Interviewer: The starting design is a nanobody against translation initiation factor IF-1 from Roseibacillus persicicus.

The target is: MPTEPIVTTATVTEERDERTVYLALRNGKITLGHLAKAGLPLRPQLKPGAEVQVEMTSFDFEKARIVAVLKEAETNS

The nanobody, numbered sequentially along its chain, is: QVQLQESGGGSVQAGGSLRLSCVASGSTSGIYYMDWYRQAPGKQRELVAGISTGGVTQYGDFVKGRFTISRDNAKNTVYLQMDSLKPEDTAVYYCAAERLDIDGSVNDYWGHGTQVTVSS

How does it sit?

Designer: All three binder loops make contact. In CDR1, Y32 and Y33 cover the target's H34, A36 and R65. In CDR2, S52 and V56 meet its E55. In CDR3, E98 and D108 form salt bridges with its R19 and K37, while L100, D103 and V106 reach H34, K63, R16 and R19. Framework residues Y37, L47 and W110 rest against the target's K37 and A38. Every structure and outcome here is computed, not measured.

Interviewer: We compare each variant with the baseline, the best design so far. The binder's Y33 lies against the target's A36 and R65. Is Y33K predicted to improve on it?

Designer: No, it is a large step backward, with no reliable placement on the target. Lysine probably suffers from losing the ring and bringing positive charge near R65.

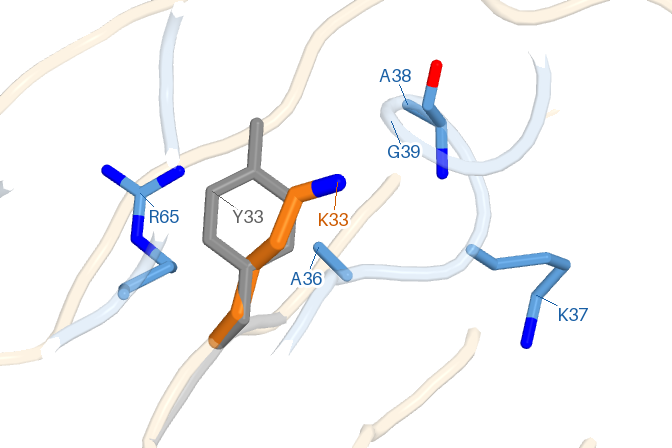
Y33K laid onto the earlier pose near the target's A36 and R65, with the old side chain gray, the new one orange and target residues blue. The close-ups each come from a single predicted structure, whose polar contacts are dashed; some don't hold up in repeat predictions, and the text doesn't count them.

Interviewer: In CDR3, L100 touches the target's H34 and K63, and V106 its R19. If built, would L100Y+V106F beat the baseline?

Designer: Probably not; it is predicted to fall short, and its position becomes uncertain. The rings may be too bulky, though either mutation could be responsible.

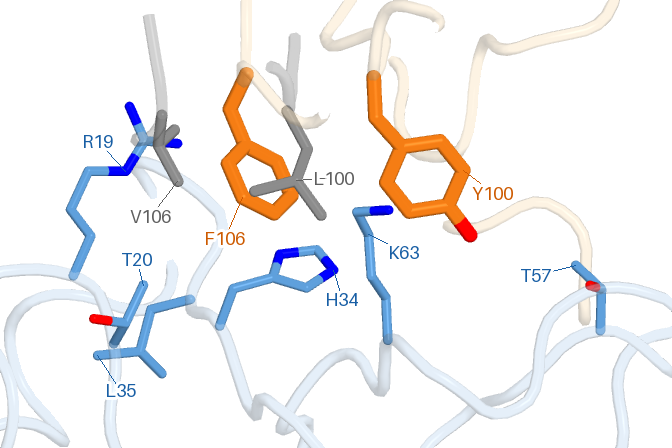
L100Y+V106F with the target's R19, H34 and K63.

Interviewer: Back to Y33, over the target's A36 and R65. Is Y33W a tighter or looser binder?

Designer: Looser, by prediction, with no dependable binding mode. Aromatic character alone seems insufficient, so tyrosine's size or hydroxyl may matter.

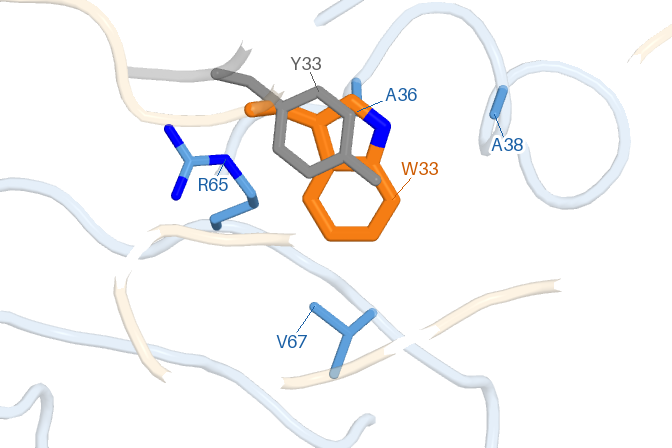
Y33W near the target's A36, A38 and R65.

Interviewer: The binder's S52 hydrogen-bonds to the target's E55, and G104 grazes its R16, T20 and L32. Is S52D+G104Y a predicted improvement?

Designer: No, a step backward, and the docking is unresolved. Aspartate could repel E55, or tyrosine could crowd the CDR3 turn.

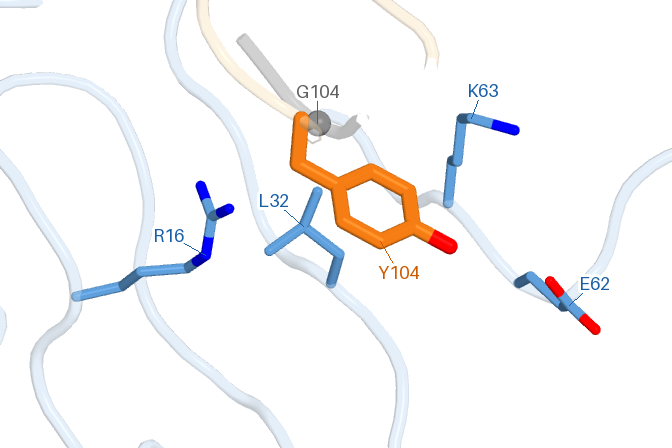
G104Y near the target's R16, L32 and K63.

Interviewer: V56 leans on the target's E55, while E98 pairs with its R19 and K37, touches A36 and hydrogen-bonds to K37's backbone. Would V56S+E98D beat the baseline?

Designer: Most likely, yes, and it becomes the new baseline. S56 hydrogen-bonds to E55, D98 keeps glutamate's contacts, and the binder's A97 gains a backbone hydrogen bond to K37. A hydroxyl plausibly suits the acid, and the shorter aspartate may draw CDR3 closer, but the credit belongs to the pair.

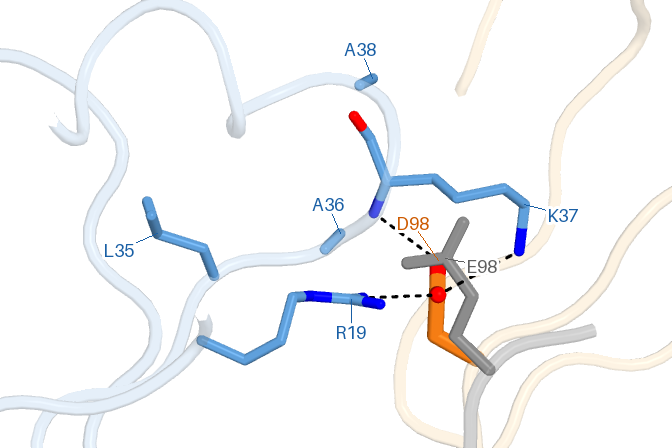
E98D beside the target's R19, A36 and K37.

Interviewer: S52 now hydrogen-bonds to both E55 and R65 on the target. Does S52N bind more tightly or more loosely?

Designer: Much more loosely in the prediction, with no trustworthy pose. Asparagine can hydrogen-bond too, so I suspect the site needs serine's small size and short reach.

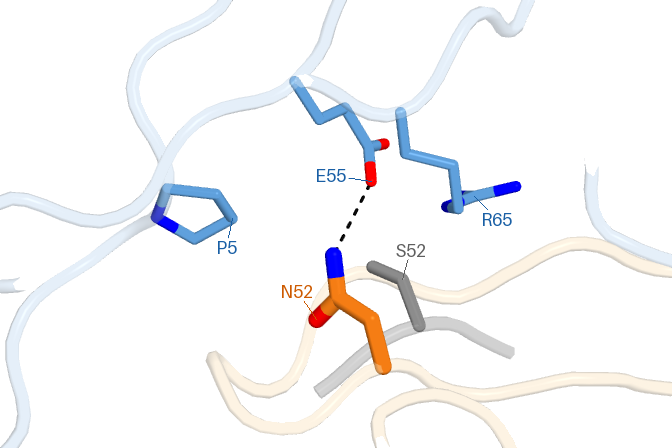
S52N near the target's E55 and R65.

Interviewer: D108, in CDR3, forms salt bridges with the target's R19 and K37. Is D108P expected to be an improvement?

Designer: No, a large setback, and the binder finds no clear seat. Proline removes the negative charge and may also distort the loop's base.

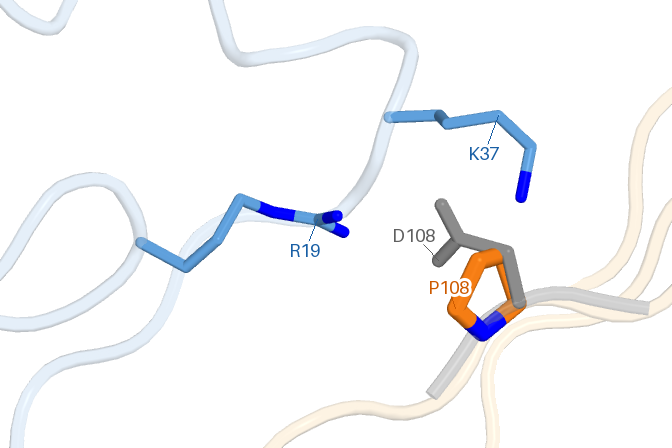
D108P laid onto the earlier pose, with the target's R19 and K37.

Interviewer: Take that same aspartate between the target's R19 and K37. Would D108H beat the baseline?

Designer: Probably not; it is predicted to fall far short, again without a settled pose. Histidine spares the backbone proline's constraint, so the missing charge is the likelier common cause.

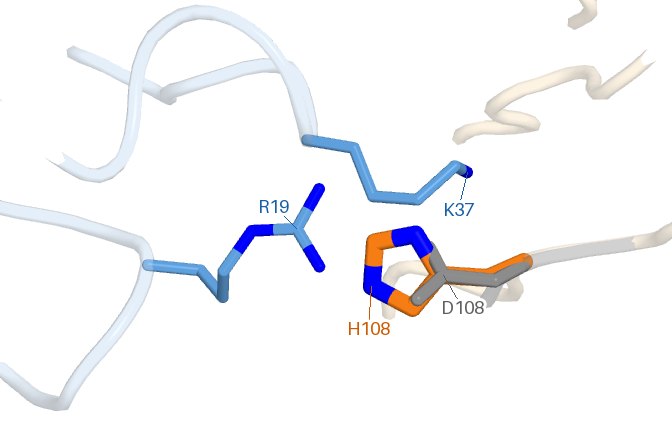
D108H laid onto the earlier pose, with the target's R19 and K37.

Interviewer: G55R+D108V changes the binder's G55, which has no consistent target contact, along with that salt-bridging aspartate. Tighter or looser?

Designer: Far looser, as modelled, with no convincing placement. Valine cannot form salt bridges, which fits the other D108 results, although the arginine may contribute.

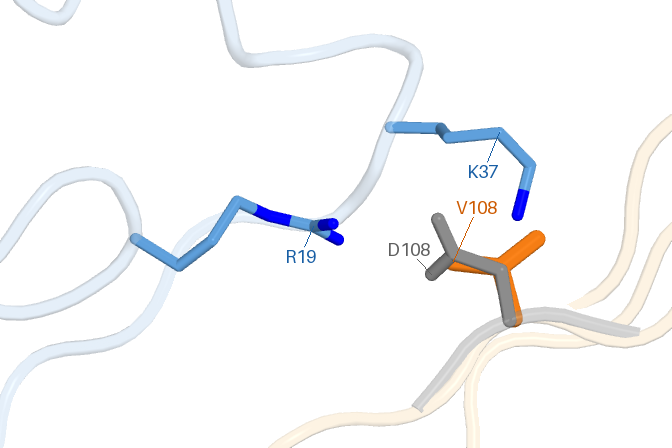
D108V laid onto the earlier pose, with the target's R19 and K37.

Interviewer: In this baseline, Y33 contacts the target's A36, A38 and R65, and A97's backbone bonds to its K37. Does Y33D+A97Q improve the prediction?

Designer: No, it is a step backward. D33 still touches A36 and forms a salt bridge with R65, and L100 picks up the target's L32. But Q97 only brushes K37, and the binder's Y32 loses H34, L35 and A36. The new ion pair apparently cannot offset those losses, whichever mutation causes them.

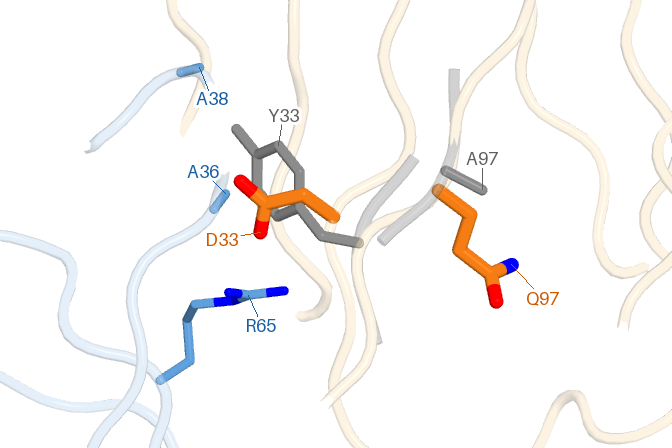
Y33D+A97Q with the target's A36, A38 and R65.

Interviewer: The binder's Y32 sits against the target's H34, A36 and R65 and hydrogen-bonds to the L35 backbone. If built, would Y32F beat the baseline?

Designer: Most likely, yes, so it is carried forward. F32 keeps those three neighbors and trades the hydrogen bond for packing against L35. Without its hydroxyl, the ring may nestle better. The predicted gain comes even though A97 loses its hydrogen bond to K37 and D108 loses its salt bridge there.

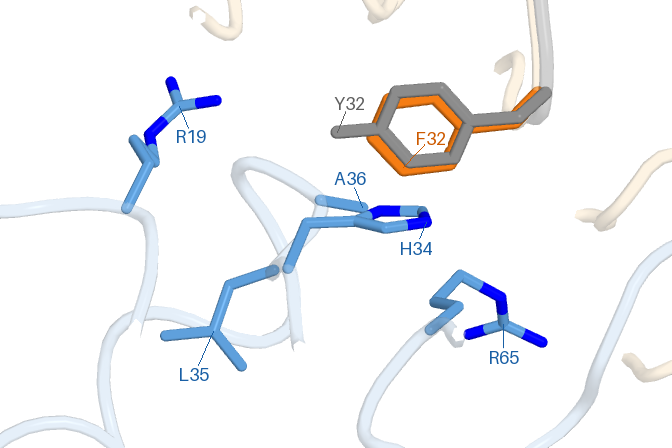
Y32F among the target's H34, L35, A36 and R65.

Interviewer: G54, in CDR2, only skims the target's P5 and E55. Is G54P tighter or looser?

Designer: Predicted tighter, and it joins the baseline. The proline ring settles against both P5 and E55. It probably adds nonpolar contact while stiffening the turn between S52 and S56.

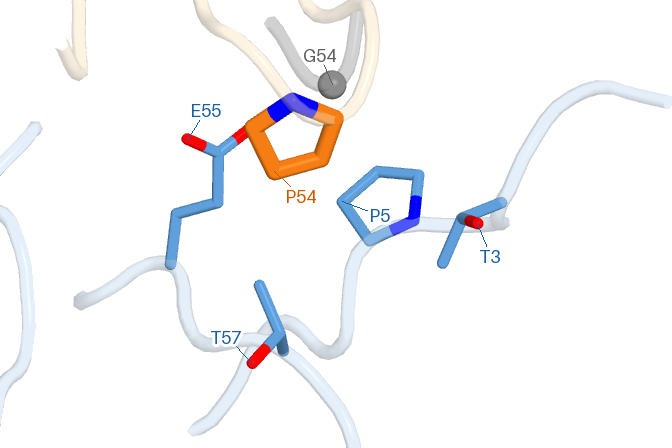
G54P beside the target's P5 and E55.

Interviewer: F32 now covers the target's H34, L35, A36 and R65, and P54 its P5 and E55. Is F32Y+P54D a predicted improvement?

Designer: No, a large step backward. Y32 regains its hydrogen bond to the L35 backbone, D54 keeps only P5, and S52 loses its bond to E55. Tyrosine was already the less favored ring, and an acid near E55 plausibly adds repulsion.

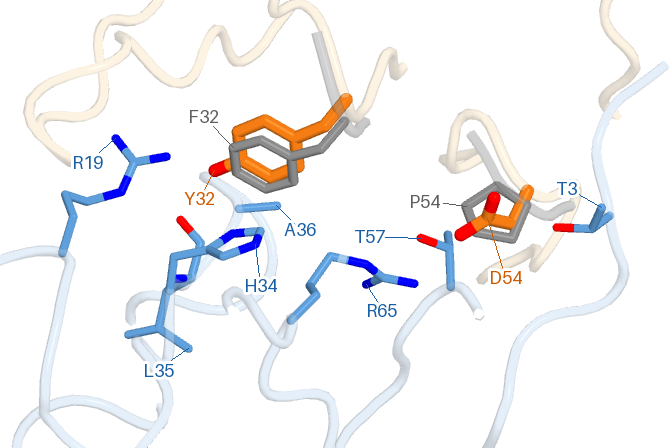
F32Y+P54D with the target's T3, H34, L35, A36 and R65.

Interviewer: S52 hydrogen-bonds to the target's E55 in the current baseline. Would S52F come out ahead?

Designer: Probably not; it is expected to trail badly. F52 reaches A36 and R65, but Y33 loses R65, and both P54 and S56 lose E55. The ring seems to displace its neighbors, again suggesting that this position needs something small.

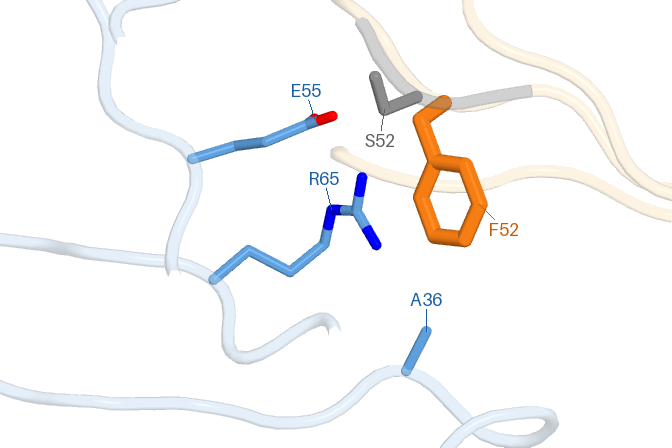
S52F near the target's A36, E55 and R65.

Interviewer: I102, in CDR3, makes no lasting contact with the target. Is I102R tighter or looser?

Designer: Neither; predicted affinity about matches the baseline, which keeps isoleucine. Arginine finds no regular partner either, which probably explains the indifference.

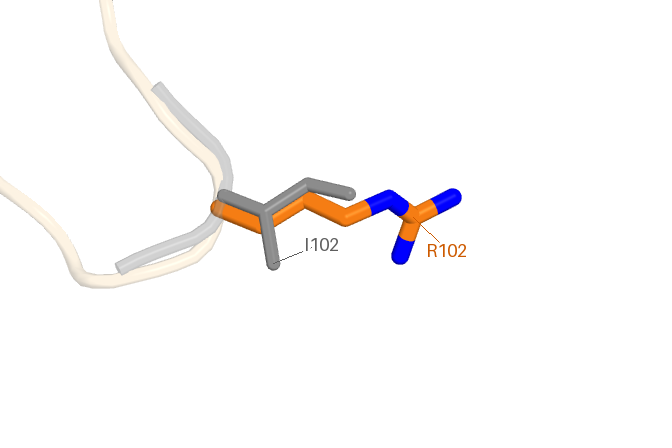
I102R, with no target residue close enough to be drawn.

Interviewer: Y33 rests on the target's A36 and R65, and V106 on its R19. Is Y33D+V106D predicted to be an improvement?

Designer: No, a major setback, with no well-defined pose. Acids beside arginines look attractive, but these replace side chains that pack against the target, and that may matter more. Neither mutation is tested alone.

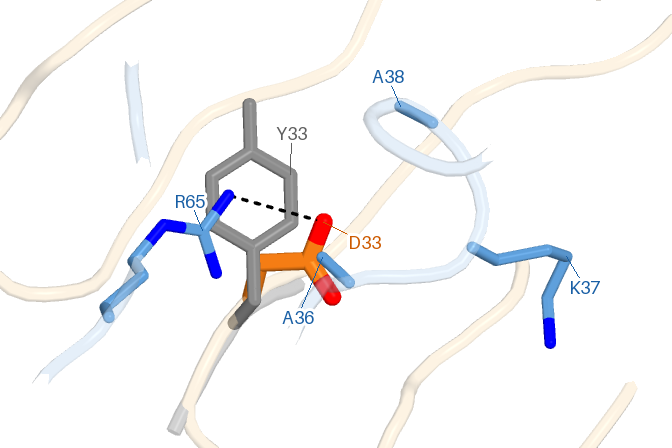
Y33D near the target's A36 and R65.

Interviewer: P54 touches the target's P5 and E55, while S105 lightly meets its R16. Would P54S+S105G beat the baseline?

Designer: Probably not; the prediction falls short. S54 keeps P5 and hydrogen-bonds to E55, and G105 still grazes R16. The contacts don't explain the loss, though both mutations could make their loops floppier.

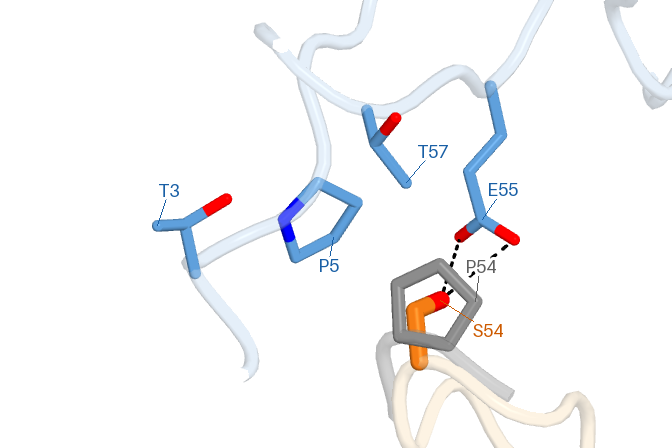
P54S beside the target's P5 and E55.

Interviewer: F32 spans the target's H34, L35, A36 and R65. Is F32I tighter or looser?

Designer: Looser, as computed. Isoleucine retains only H34. Hydrophobicity alone seems inadequate here, presumably because it takes a broad, flat ring to cover the patch.

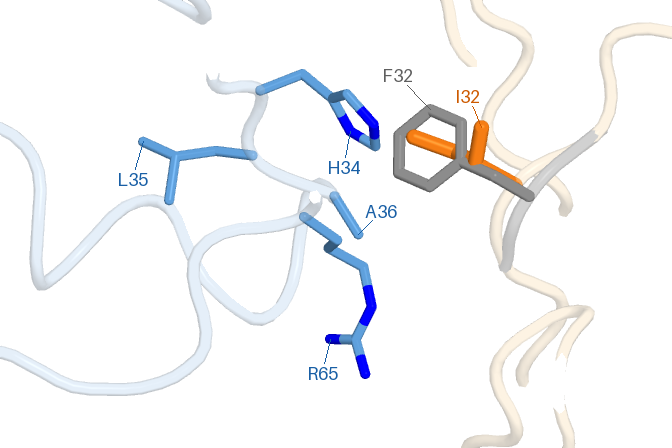
F32I with the target's H34, L35, A36 and R65.

Interviewer: Q58, in CDR2, just brushes the target's A38. Is Q58E a predicted improvement?

Designer: No, roughly equal, so glutamine stays. E58 makes glancing contact with A38 and R65 but forms no salt bridge, and is probably too peripheral to matter.

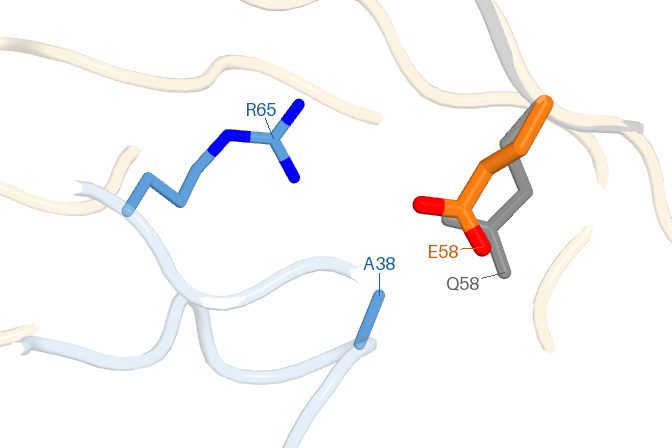
Q58E near the target's A38 and R65.

Interviewer: Which design is best overall?

Designer: The one carrying Y32F+G54P+V56S+E98D. It is predicted to bind far better than the start, with a confidently modelled interface.

Its sequence is: QVQLQESGGGSVQAGGSLRLSCVASGSTSGIFYMDWYRQAPGKQRELVAGISTPGSTQYGDFVKGRFTISRDNAKNTVYLQMDSLKPEDTAVYYCAADRLDIDGSVNDYWGHGTQVTVSS

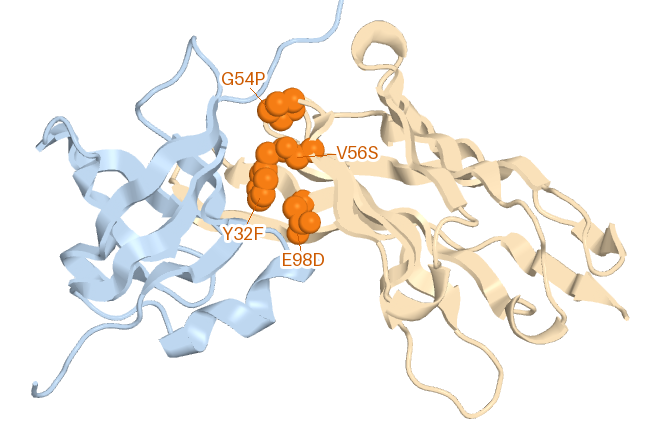
The final complex, with the target pale blue, the binder pale orange and side chains that differ from the start as orange spheres.

Interviewer: What does this target want from a binder?

Designer: The predictions favor three features. The first is aromatic cover for the target's H34, L35, A36 and R65, with phenylalanine at binder position 32 and tyrosine at 33. The second is a compact CDR2 around the target's E55: serine at 52 and 56 for hydrogen bonds, and proline at 54 against P5. The third is negative charge facing the target's R19 and K37. In the final model, D98 and D108 both form salt bridges with R19 and lie against K37, though D98's benefit is seen only together with S56.

Around these, the binder's L100, V106 and W110 supply packing, and the backbones of D103 and G104 hydrogen-bond to the target's R16. Positions 58 and 102 tolerate the changes tried.

The predictions argue against removing the charge at 108, enlarging S52, replacing Y33 or giving up the ring at 32. Variants that put acids near E55 or rings at 100, 104 and 106 also fare worse, though only paired mutations test those. An added hydrogen bond or salt bridge is no guarantee of a predicted gain, particularly when packing is lost with it.